A tryptophan on a helix of the archaeal UPF0147 protein EU519_00485 lies at the centre of this binding site, surrounded mostly by polar and charged side chains. The binder is a nanobody.

Target sequence: MDPETQKSIDQSKHLLKQISEDSSVPRNIRRAANEAIAVLENEADSPAARAQNAISMLDEPSQDPNCPNHARTKIWHVSSLLEPIRD

Starting nanobody: DVQLVESGGGLVQPGGSLRLSCAASGRTSSIKVMGWFRQAPGKEREFIGAIFWSRGWLYYAVSEKGRFTISRDNSKNTLYLQMNSLRPEDTAVYYCAAMIEVGEDLAEEYYDYWGQGTLVTVSS

This is the structural model for those sequences.
Amino acid sequence: MDPETQKSIDQSKHLLKQISEDSSVPRNIRRAANEAIAVLENEADSPAARAQNAISMLDEPSQDPNCPNHARTKIWHVSSLLEPIRD
Amino acid sequence: DVQLVESGGGLVQPGGSLRLSCAASGRTSSIKVMGWFRQAPGKEREFIGAIFWSRGWLYYAVSEKGRFTISRDNSKNTLYLQMNSLRPEDTAVYYCAAMIEVGEDLAEEYYDYWGQGTLVTVSS
Repeated sequence: MDPETQKSIDQSKHLLKQISEDSSVPRNIRRAANEAIAVLENEADSPAARAQNAISMLDEPSQDPNCPNHARTKIWHVSSLLEPIRD
Repeated sequence: DVQLVESGGGLVQPGGSLRLSCAASGRTSSIKVMGWFRQAPGKEREFIGAIFWSRGWLYYAVSEKGRFTISRDNSKNTLYLQMNSLRPEDTAVYYCAAMIEVGEDLAEEYYDYWGQGTLVTVSS
């Protein structure tokens, strides 16, 4: 995996972990963050597939009215890091 | 660089509607978030809402729930604010703004580029 792609995945996992460990964030959103991390760690998939699958996991939480602003912007940040990843 | 130009402001009667536009030009492919703000006379600038540009994901300030709608036209690099059921309290200069990098939140300090503003006056 090229170093720039690995850096984007690592940073995305870091932001998602901050969401999943934040008790002020509703449980369903914390769960989606953990699922996105698991998808990013699935070495059976290409980096591009992992990225698209993770963004997919975040689509519903990003539109949840109960998602706090600070978690919402982390989700937006993760999507911005993952979207450029191509095979 | 990115340039933002708002338009569509004007005088409208209470209860009326108005649609504001914000045309982006320059390095528009670098834009990650666009947002709308307003500043009434003698008040601090107030956040209205924002859109995550690539996905169309929206966020609205709690105070603007239900009356304002943000949308975009990707092909024209244009952001819209549809304002309905306008009140005299909505009188303000309306600004669009853009982030090149997603900030820690949606506070005005994280936006890199700003338009000049367009005045909306709600008066009978």

Nothing here is measured: all structures and outcomes are computed predictions. Residues are numbered sequentially along each chain, not by an antibody scheme.

Initially, binder Val33 in CDR1, Ala50, Phe52, Trp57 and Tyr59 in CDR2, and Val102 and Leu106 in CDR3 surround that tryptophan, target Trp76. Binder Arg55 forms a salt bridge with target Asp59. Each variant is made from and compared with the parent, the best design so far.

## Variant 1

True or false: p.Ser54Thr + p.Gly103Asn strengthens predicted binding. False; it is essentially unchanged, and the parent stays.

In CDR2, threonine keeps a hydroxyl group and preserves serine's hydrogen bond to target Glu83. In CDR3, asparagine only grazes target Thr73, as glycine does. Contacts added elsewhere bring no clear benefit.

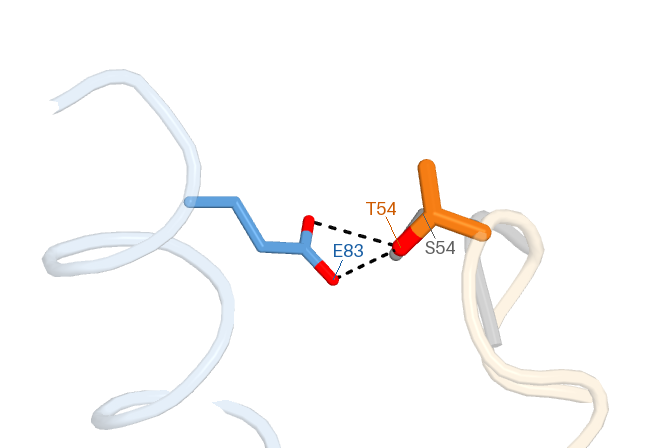
Binder p.Ser54Thr beside target Glu83, with the old side chain gray, the new one orange and the target residue blue. In every panel, a dashed line is a polar contact in that particular model; the text follows the consensus of the predictions, so the two can differ.

## Variant 2

Is p.Ile51Glu + p.Phe52Gln + p.Val102Leu + p.Gly103Ser a weaker or stronger partner for the target? Weaker, the prediction suggests, so it is dropped.

The binder shifts, and its residue 102 moves from target Thr73, Trp76 and His77 to Ser80 and Glu83. Binder Gln52 still meets target Trp76 and hydrogen-bonds to Ser79, but binder Ala50 leaves the tryptophan. A disturbed nonpolar enclosure may be responsible, though no mutation can be singled out.

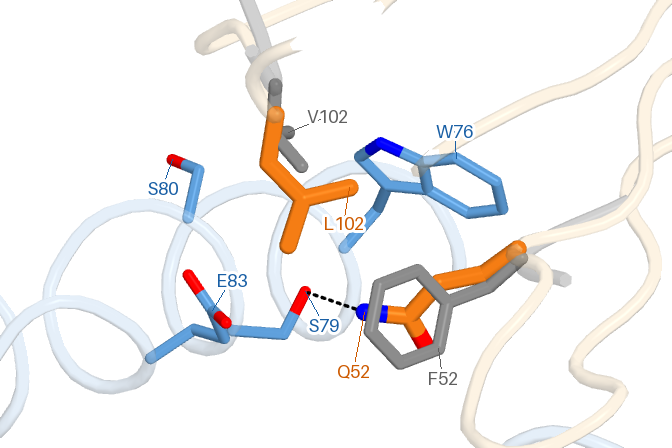
Binder p.Val102Leu and p.Phe52Gln near target Trp76, Ser79, Ser80 and Glu83, with the parent overlaid on the new pose.

## Variant 3

Does p.Lys32Tyr + p.Phe52Leu + p.Leu58Val + p.Tyr59Gly make the modelled association less stable? No, it becomes more stable, and this variant is the new parent.

Where lysine only brushes target Ser80, Tyr32 in CDR1 lies against target Trp76 and Ser80 and hydrogen-bonds to the His77 backbone. Binder Leu52 keeps the tryptophan contact, Val58 remains peripheral, and Gly59 gives up tyrosine's packing against target Asn69, Arg72 and Trp76. Smaller CDR2 side chains may let the surfaces settle together, but the four mutations are not separated.

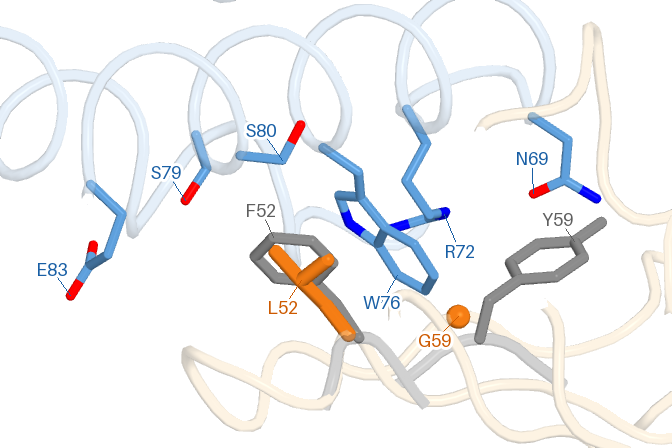
Binder p.Phe52Leu and p.Tyr59Gly with target Asn69, Arg72, Trp76, Ser79, Ser80 and Glu83.

## Variant 4

Does p.Tyr32Lys + p.Gly59Tyr + p.Val102Ile retain less predicted affinity than the parent? Yes, it retains less and is set aside.

Binder Lys32 loses tyrosine's packing and hydrogen bond. Binder Tyr59 regains its earlier contacts, and the longer Ile102 reaches target Trp76 as well as His77. These gains may fail to offset the loss at 32, or bulk at 59 may itself be costly.

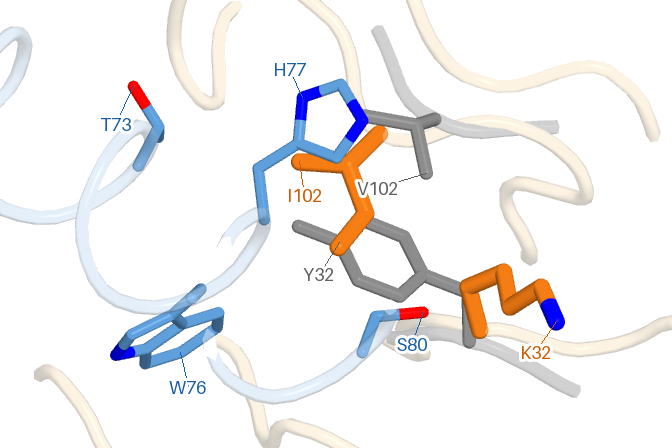
Binder p.Val102Ile and p.Tyr32Lys with target Thr73, Trp76, His77 and Ser80.

## Variant 5

Does p.Leu52Val + p.Leu106Phe leave computed binding unchanged? No, it falls sharply, and the parent stays.

In the parent, both leucines rest against target Trp76, with binder Leu106 also meeting target Thr73. The variant cannot be placed reliably, so its contacts are unknown. Shortening one side chain while enlarging the other might spoil the fit around the tryptophan.

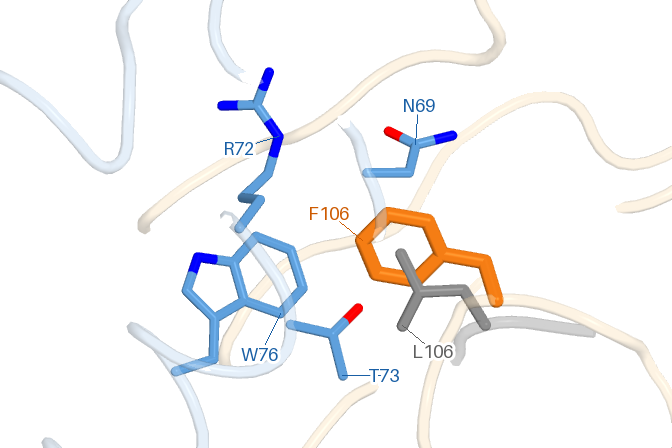
Binder p.Leu106Phe with target Asn69, Arg72, Thr73 and Trp76.

## Variant 6

True or false: p.Ile51Met + p.Glu101His strengthens predicted binding. True, it improves, and both mutations pass into the new parent.

Residue 51 in CDR2 only skims target Trp76 in either form, while residue 101 in CDR3 has no consistent target contact before or after. Histidine removes a negative charge from the loop, but the contacts do not explain the gain.

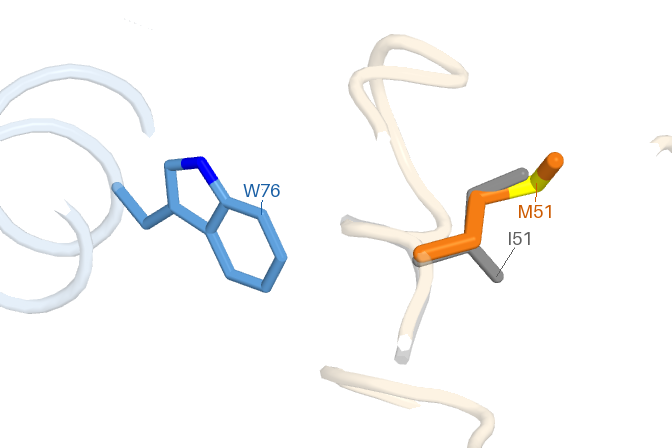
Binder p.Ile51Met with target Trp76.

## Variant 7

Is p.Tyr32Glu + p.Val58Thr + p.Val102Pro + p.Gly103Arg a weaker or stronger partner? Weaker, by prediction, so the parent stands.

Binder residues 32 and 102 both leave target His77 for Ser80, glutamate through a hydrogen bond and proline through packing. Binder Thr58 and Arg103 stay at the margins. Losing the histidine contacts may matter, as may proline's restriction of the CDR3 backbone.

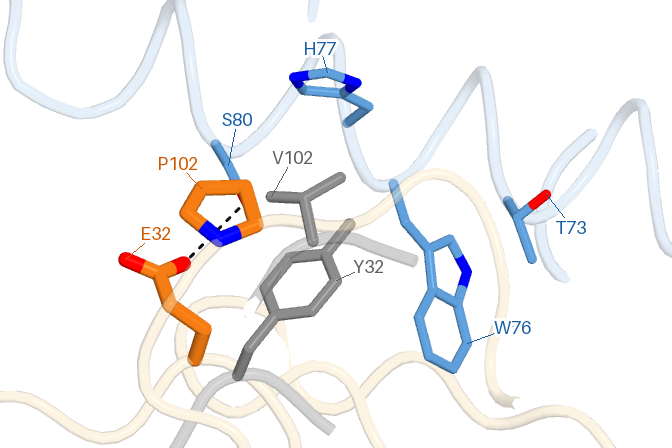
Binder p.Tyr32Glu and p.Val102Pro with target Thr73, Trp76, His77 and Ser80.

## Variant 8

Does p.Tyr32Lys + p.Gly59Tyr + p.Met99Leu + p.Val102Pro make the modelled association less stable? Yes, much less stable, and it is discarded.

No dependable arrangement of the complex emerges. The mutations replace binder Tyr32 and Val102, both partners of target His77, and restore bulk at binder position 59. Binder Met99 has no regular contact to lose. Blame cannot be apportioned among the four.

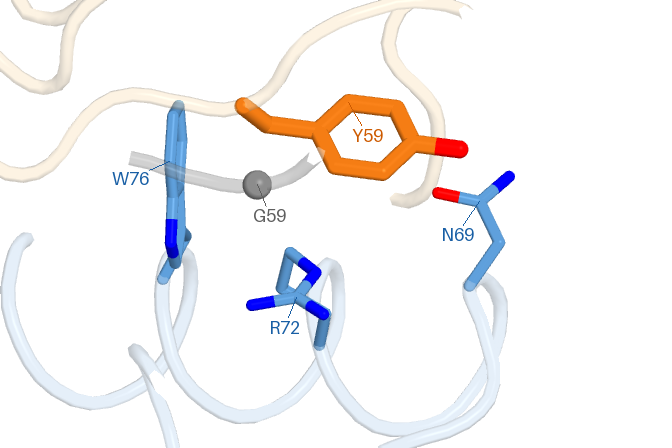
Binder p.Gly59Tyr with target Asn69, Arg72 and Trp76.

## Variant 9

Does p.Tyr32Lys + p.Gly59Tyr + p.Glu104Asp retain less predicted affinity than the parent? Yes, far less, so nothing carries forward.

Two hydrogen bonds disappear: binder Tyr32 to the backbone of target His77, and the backbone of binder residue 104 to target Thr73. Binder Tyr59 engages target Asn69, Arg72 and Trp76, but binder Trp57 loses target Ile55 and Gln63. Accommodating the tyrosine may therefore come at a neighbour's expense.

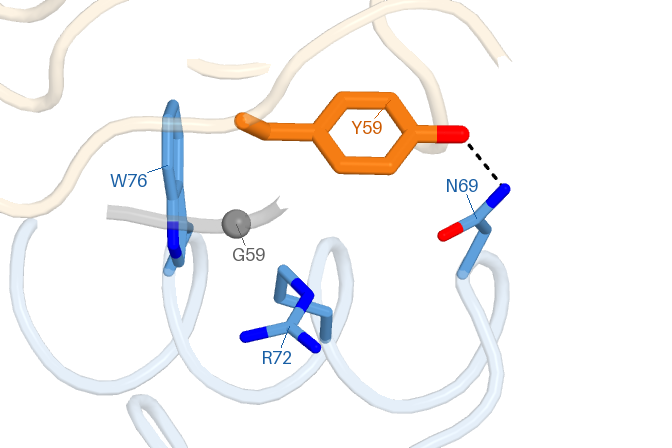
Binder p.Gly59Tyr beside target Asn69, Arg72 and Trp76.

## Variant 10

Does p.Leu52Met + p.Gly59Val + p.Leu106Trp leave computed binding unchanged? No, it goes down, and the parent is kept.

Each new side chain touches more of the target: methionine adds Ser79 and Ser80, valine settles against Arg72 and Trp76, and tryptophan adds Asn69 and Arg72. Binder Ala50, however, loses target Trp76. Extra bulk may prop the enclosure open, a reminder that broader contact need not mean better fit.

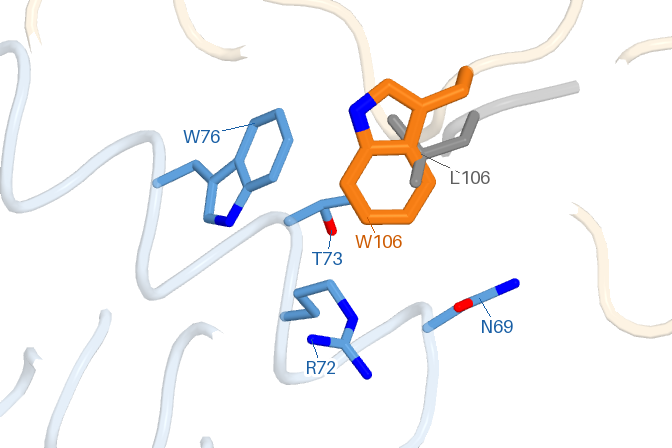
Binder p.Leu106Trp with target Asn69, Arg72, Thr73 and Trp76.

## Variant 11

True or false: p.Tyr32Lys + p.Met51Ile + p.Val102Phe strengthens predicted binding. True, it improves, making this the new parent.

Whereas valine rests only against target His77, binder Phe102 spans target Trp76, His77 and Ser80. Its broad ring suits the two aromatic neighbours and plausibly outweighs the hydrogen bond lost with binder Tyr32, although it is not tested alone. Binder residue 51 remains marginal.

Elsewhere, CDR3 gives up contacts with target Thr73 while its Asp105 meets target Asn69 and His70. Binder Ser54 regains its hydrogen bond to target Glu83.

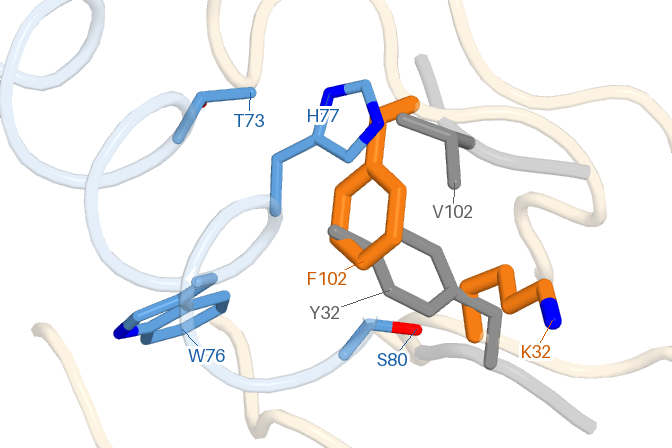
Binder p.Val102Phe and p.Tyr32Lys with target Thr73, Trp76, His77 and Ser80.

## Variant 12

Is p.Phe102Pro + p.Leu106Ile a weaker or stronger partner? Much weaker in the prediction, and it is not kept.

Proline holds target His77 but loses Trp76 and Ser80. Binder residue 106 moves from target Asn69 to Thr73, and binder Asp105 loses its packing. A new backbone hydrogen bond from binder Gly103 to target His77 seems poor compensation for the missing ring and rearranged loop.

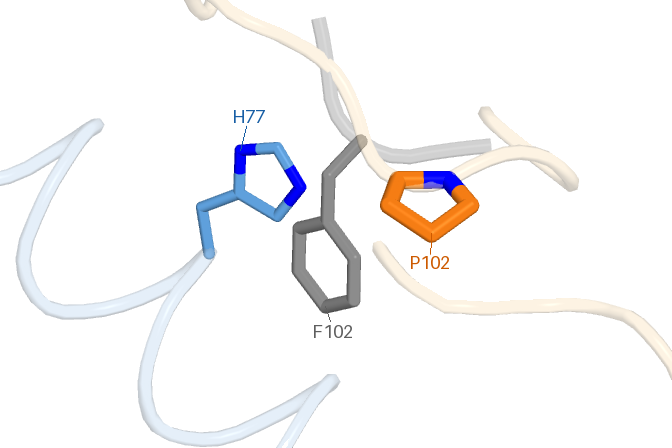
Binder p.Phe102Pro beside target His77, with the parent overlaid on the new pose.

## Variant 13

Does p.Ser54Tyr + p.Arg55His + p.Trp57Tyr make the modelled association less stable? Yes, by a large margin, so the parent remains.

Binder Trp57 covers target Ile55, Leu58, Asp59, Ser62, Gln63, Trp76 and Ser79. Its smaller replacement hydrogen-bonds to Asp59 but lies against only Gln63 and Trp76. Target Glu83 also loses its hydrogen bond from binder Ser54 and its salt bridge from binder Arg55, which the shorter, mostly neutral histidine does not replace. Both the packing and polar losses probably contribute.

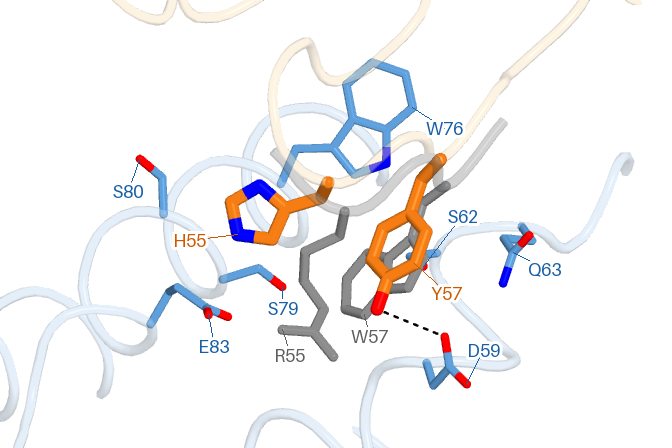
Binder p.Trp57Tyr and p.Arg55His with target residues including Asp59, Gln63, Trp76 and Glu83.

## Variant 14

Does p.Leu52Phe + p.Gly56Ala + p.Trp57Ser + p.Leu106Phe retain less predicted affinity than the parent? Yes, much less, and it is dropped.

Binder Ser57 merely grazes target Gln63, and binder Ala56 makes no lasting contact. Both phenylalanines touch more of the target than the leucines do, yet apparently cannot make up for the broad surface that the binder's tryptophan vacates.

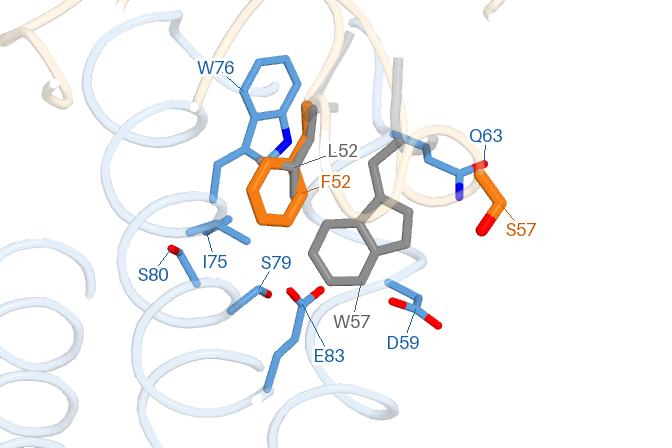
Binder p.Trp57Ser and p.Leu52Phe with target residues including Asp59, Gln63, Trp76 and Ser79.

## Variant 15

Does p.Leu52Phe + p.Trp57Tyr + p.Phe102Ser + p.Gly103His leave computed binding unchanged? No, it drops steeply, and the parent stays.

The binder's placement is too uncertain to assign contacts. In the parent, Trp57 and Phe102 both lean on target Trp76, so shrinking them together is a plausible cause. Effects from binder positions 52 and 103 cannot be excluded.

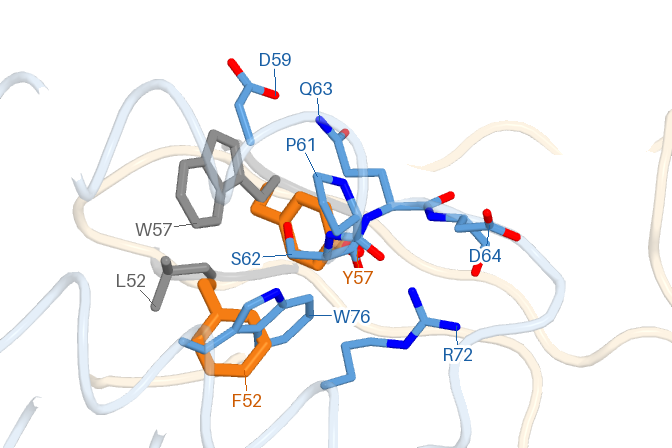
Binder p.Trp57Tyr and p.Leu52Phe, overlaid on the parent's pose, with target residues including Asp59, Gln63, Arg72 and Trp76.

## Variant 16

True or false: p.Ser54Tyr + p.Trp57Ile + p.Val58Leu + p.Glu104Gln strengthens predicted binding. False; it weakens, and the variant is set aside.

Binder Ile57 scarcely reaches target Gln63, suggesting that hydrophobicity alone cannot replace a wide, flat ring. Binder residue 58 loses its backbone hydrogen bond to the same glutamine, while residue 104 stays peripheral. Binder Tyr54 may soften the loss by lying along target Ser79, Ser80 and Glu83 and hydrogen-bonding to the Ser79 backbone.

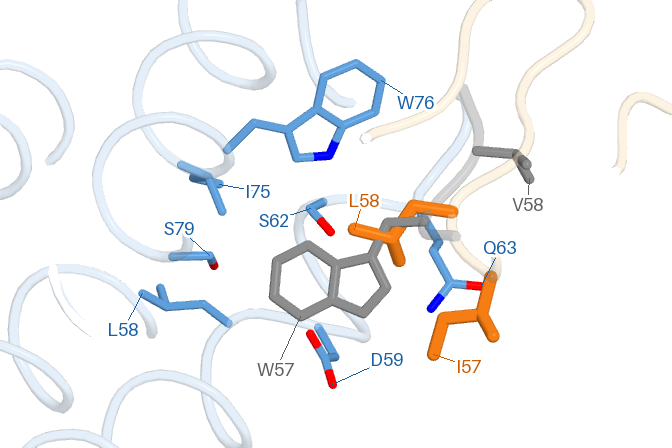
Binder p.Trp57Ile and p.Val58Leu with target residues including Asp59, Ser62, Gln63 and Trp76.

## Variant 17

Is p.Ser54Thr + p.Gly56Asn a weaker or stronger partner? Apparently neither, as predicted binding is about the same, and the parent is retained.

This time threonine loses the hydrogen bond to target Glu83, while asparagine, like glycine, only brushes target Gln63. New hydrogen bonds from binder Arg55 to target Ser79 and binder Trp57 to target Asp59 may balance the loss.

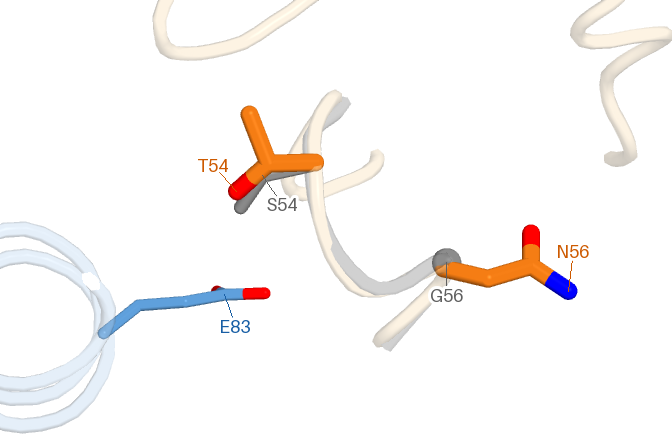
Binder p.Ser54Thr and p.Gly56Asn with target Glu83.

## What the target favors

The best design is variant 11, predicted to be a far better binder than the start. Its net mutations are p.Phe52Leu + p.Leu58Val + p.Tyr59Gly + p.Glu101His + p.Val102Phe.

Final nanobody: DVQLVESGGGLVQPGGSLRLSCAASGRTSSIKVMGWFRQAPGKEREFIGAILWSRGWVGYAVSEKGRFTISRDNSKNTLYLQMNSLRPEDTAVYYCAAMIHFGEDLAEEYYDYWGQGTLVTVSS

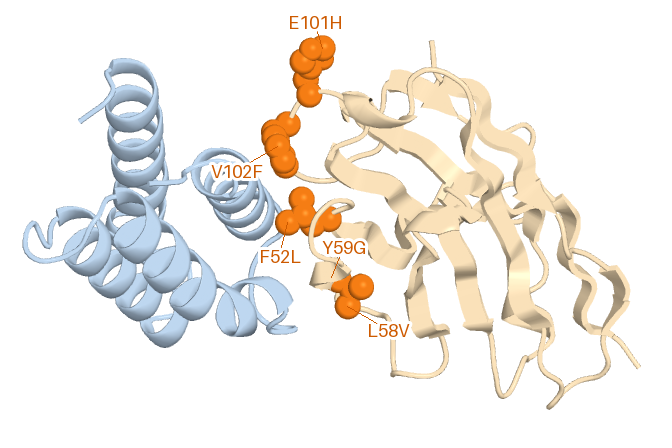
The final complex, with the target pale blue, the binder pale orange and side chains that differ from the start as orange spheres.

The predictions favor a fitted nonpolar enclosure around target Trp76, built from binder Val33, Ala50 and Leu52 and two large aromatic side chains. Binder Trp57 spreads across the helical surface toward target Asp59 and Gln63, and every variant replacing it fares worse. Binder Phe102 extends the cover to target His77 and Ser80.

Around this core, the favored design offers target Glu83 a positive charge from binder Arg55 and a hydroxyl from Ser54, where threonine is tolerated. The backbone of binder Val58 hydrogen-bonds to target Gln63, while binder Asp105 and Leu106 rest against target Asn69.

Because the mutations come in groups, individual preferences remain inferences. Within that limit, the predictions favor keeping glycine at binder position 59 and leucine at 52 and 106, and avoiding smaller side chains at 57, proline or serine at 102, and bulk added merely to touch more of the target.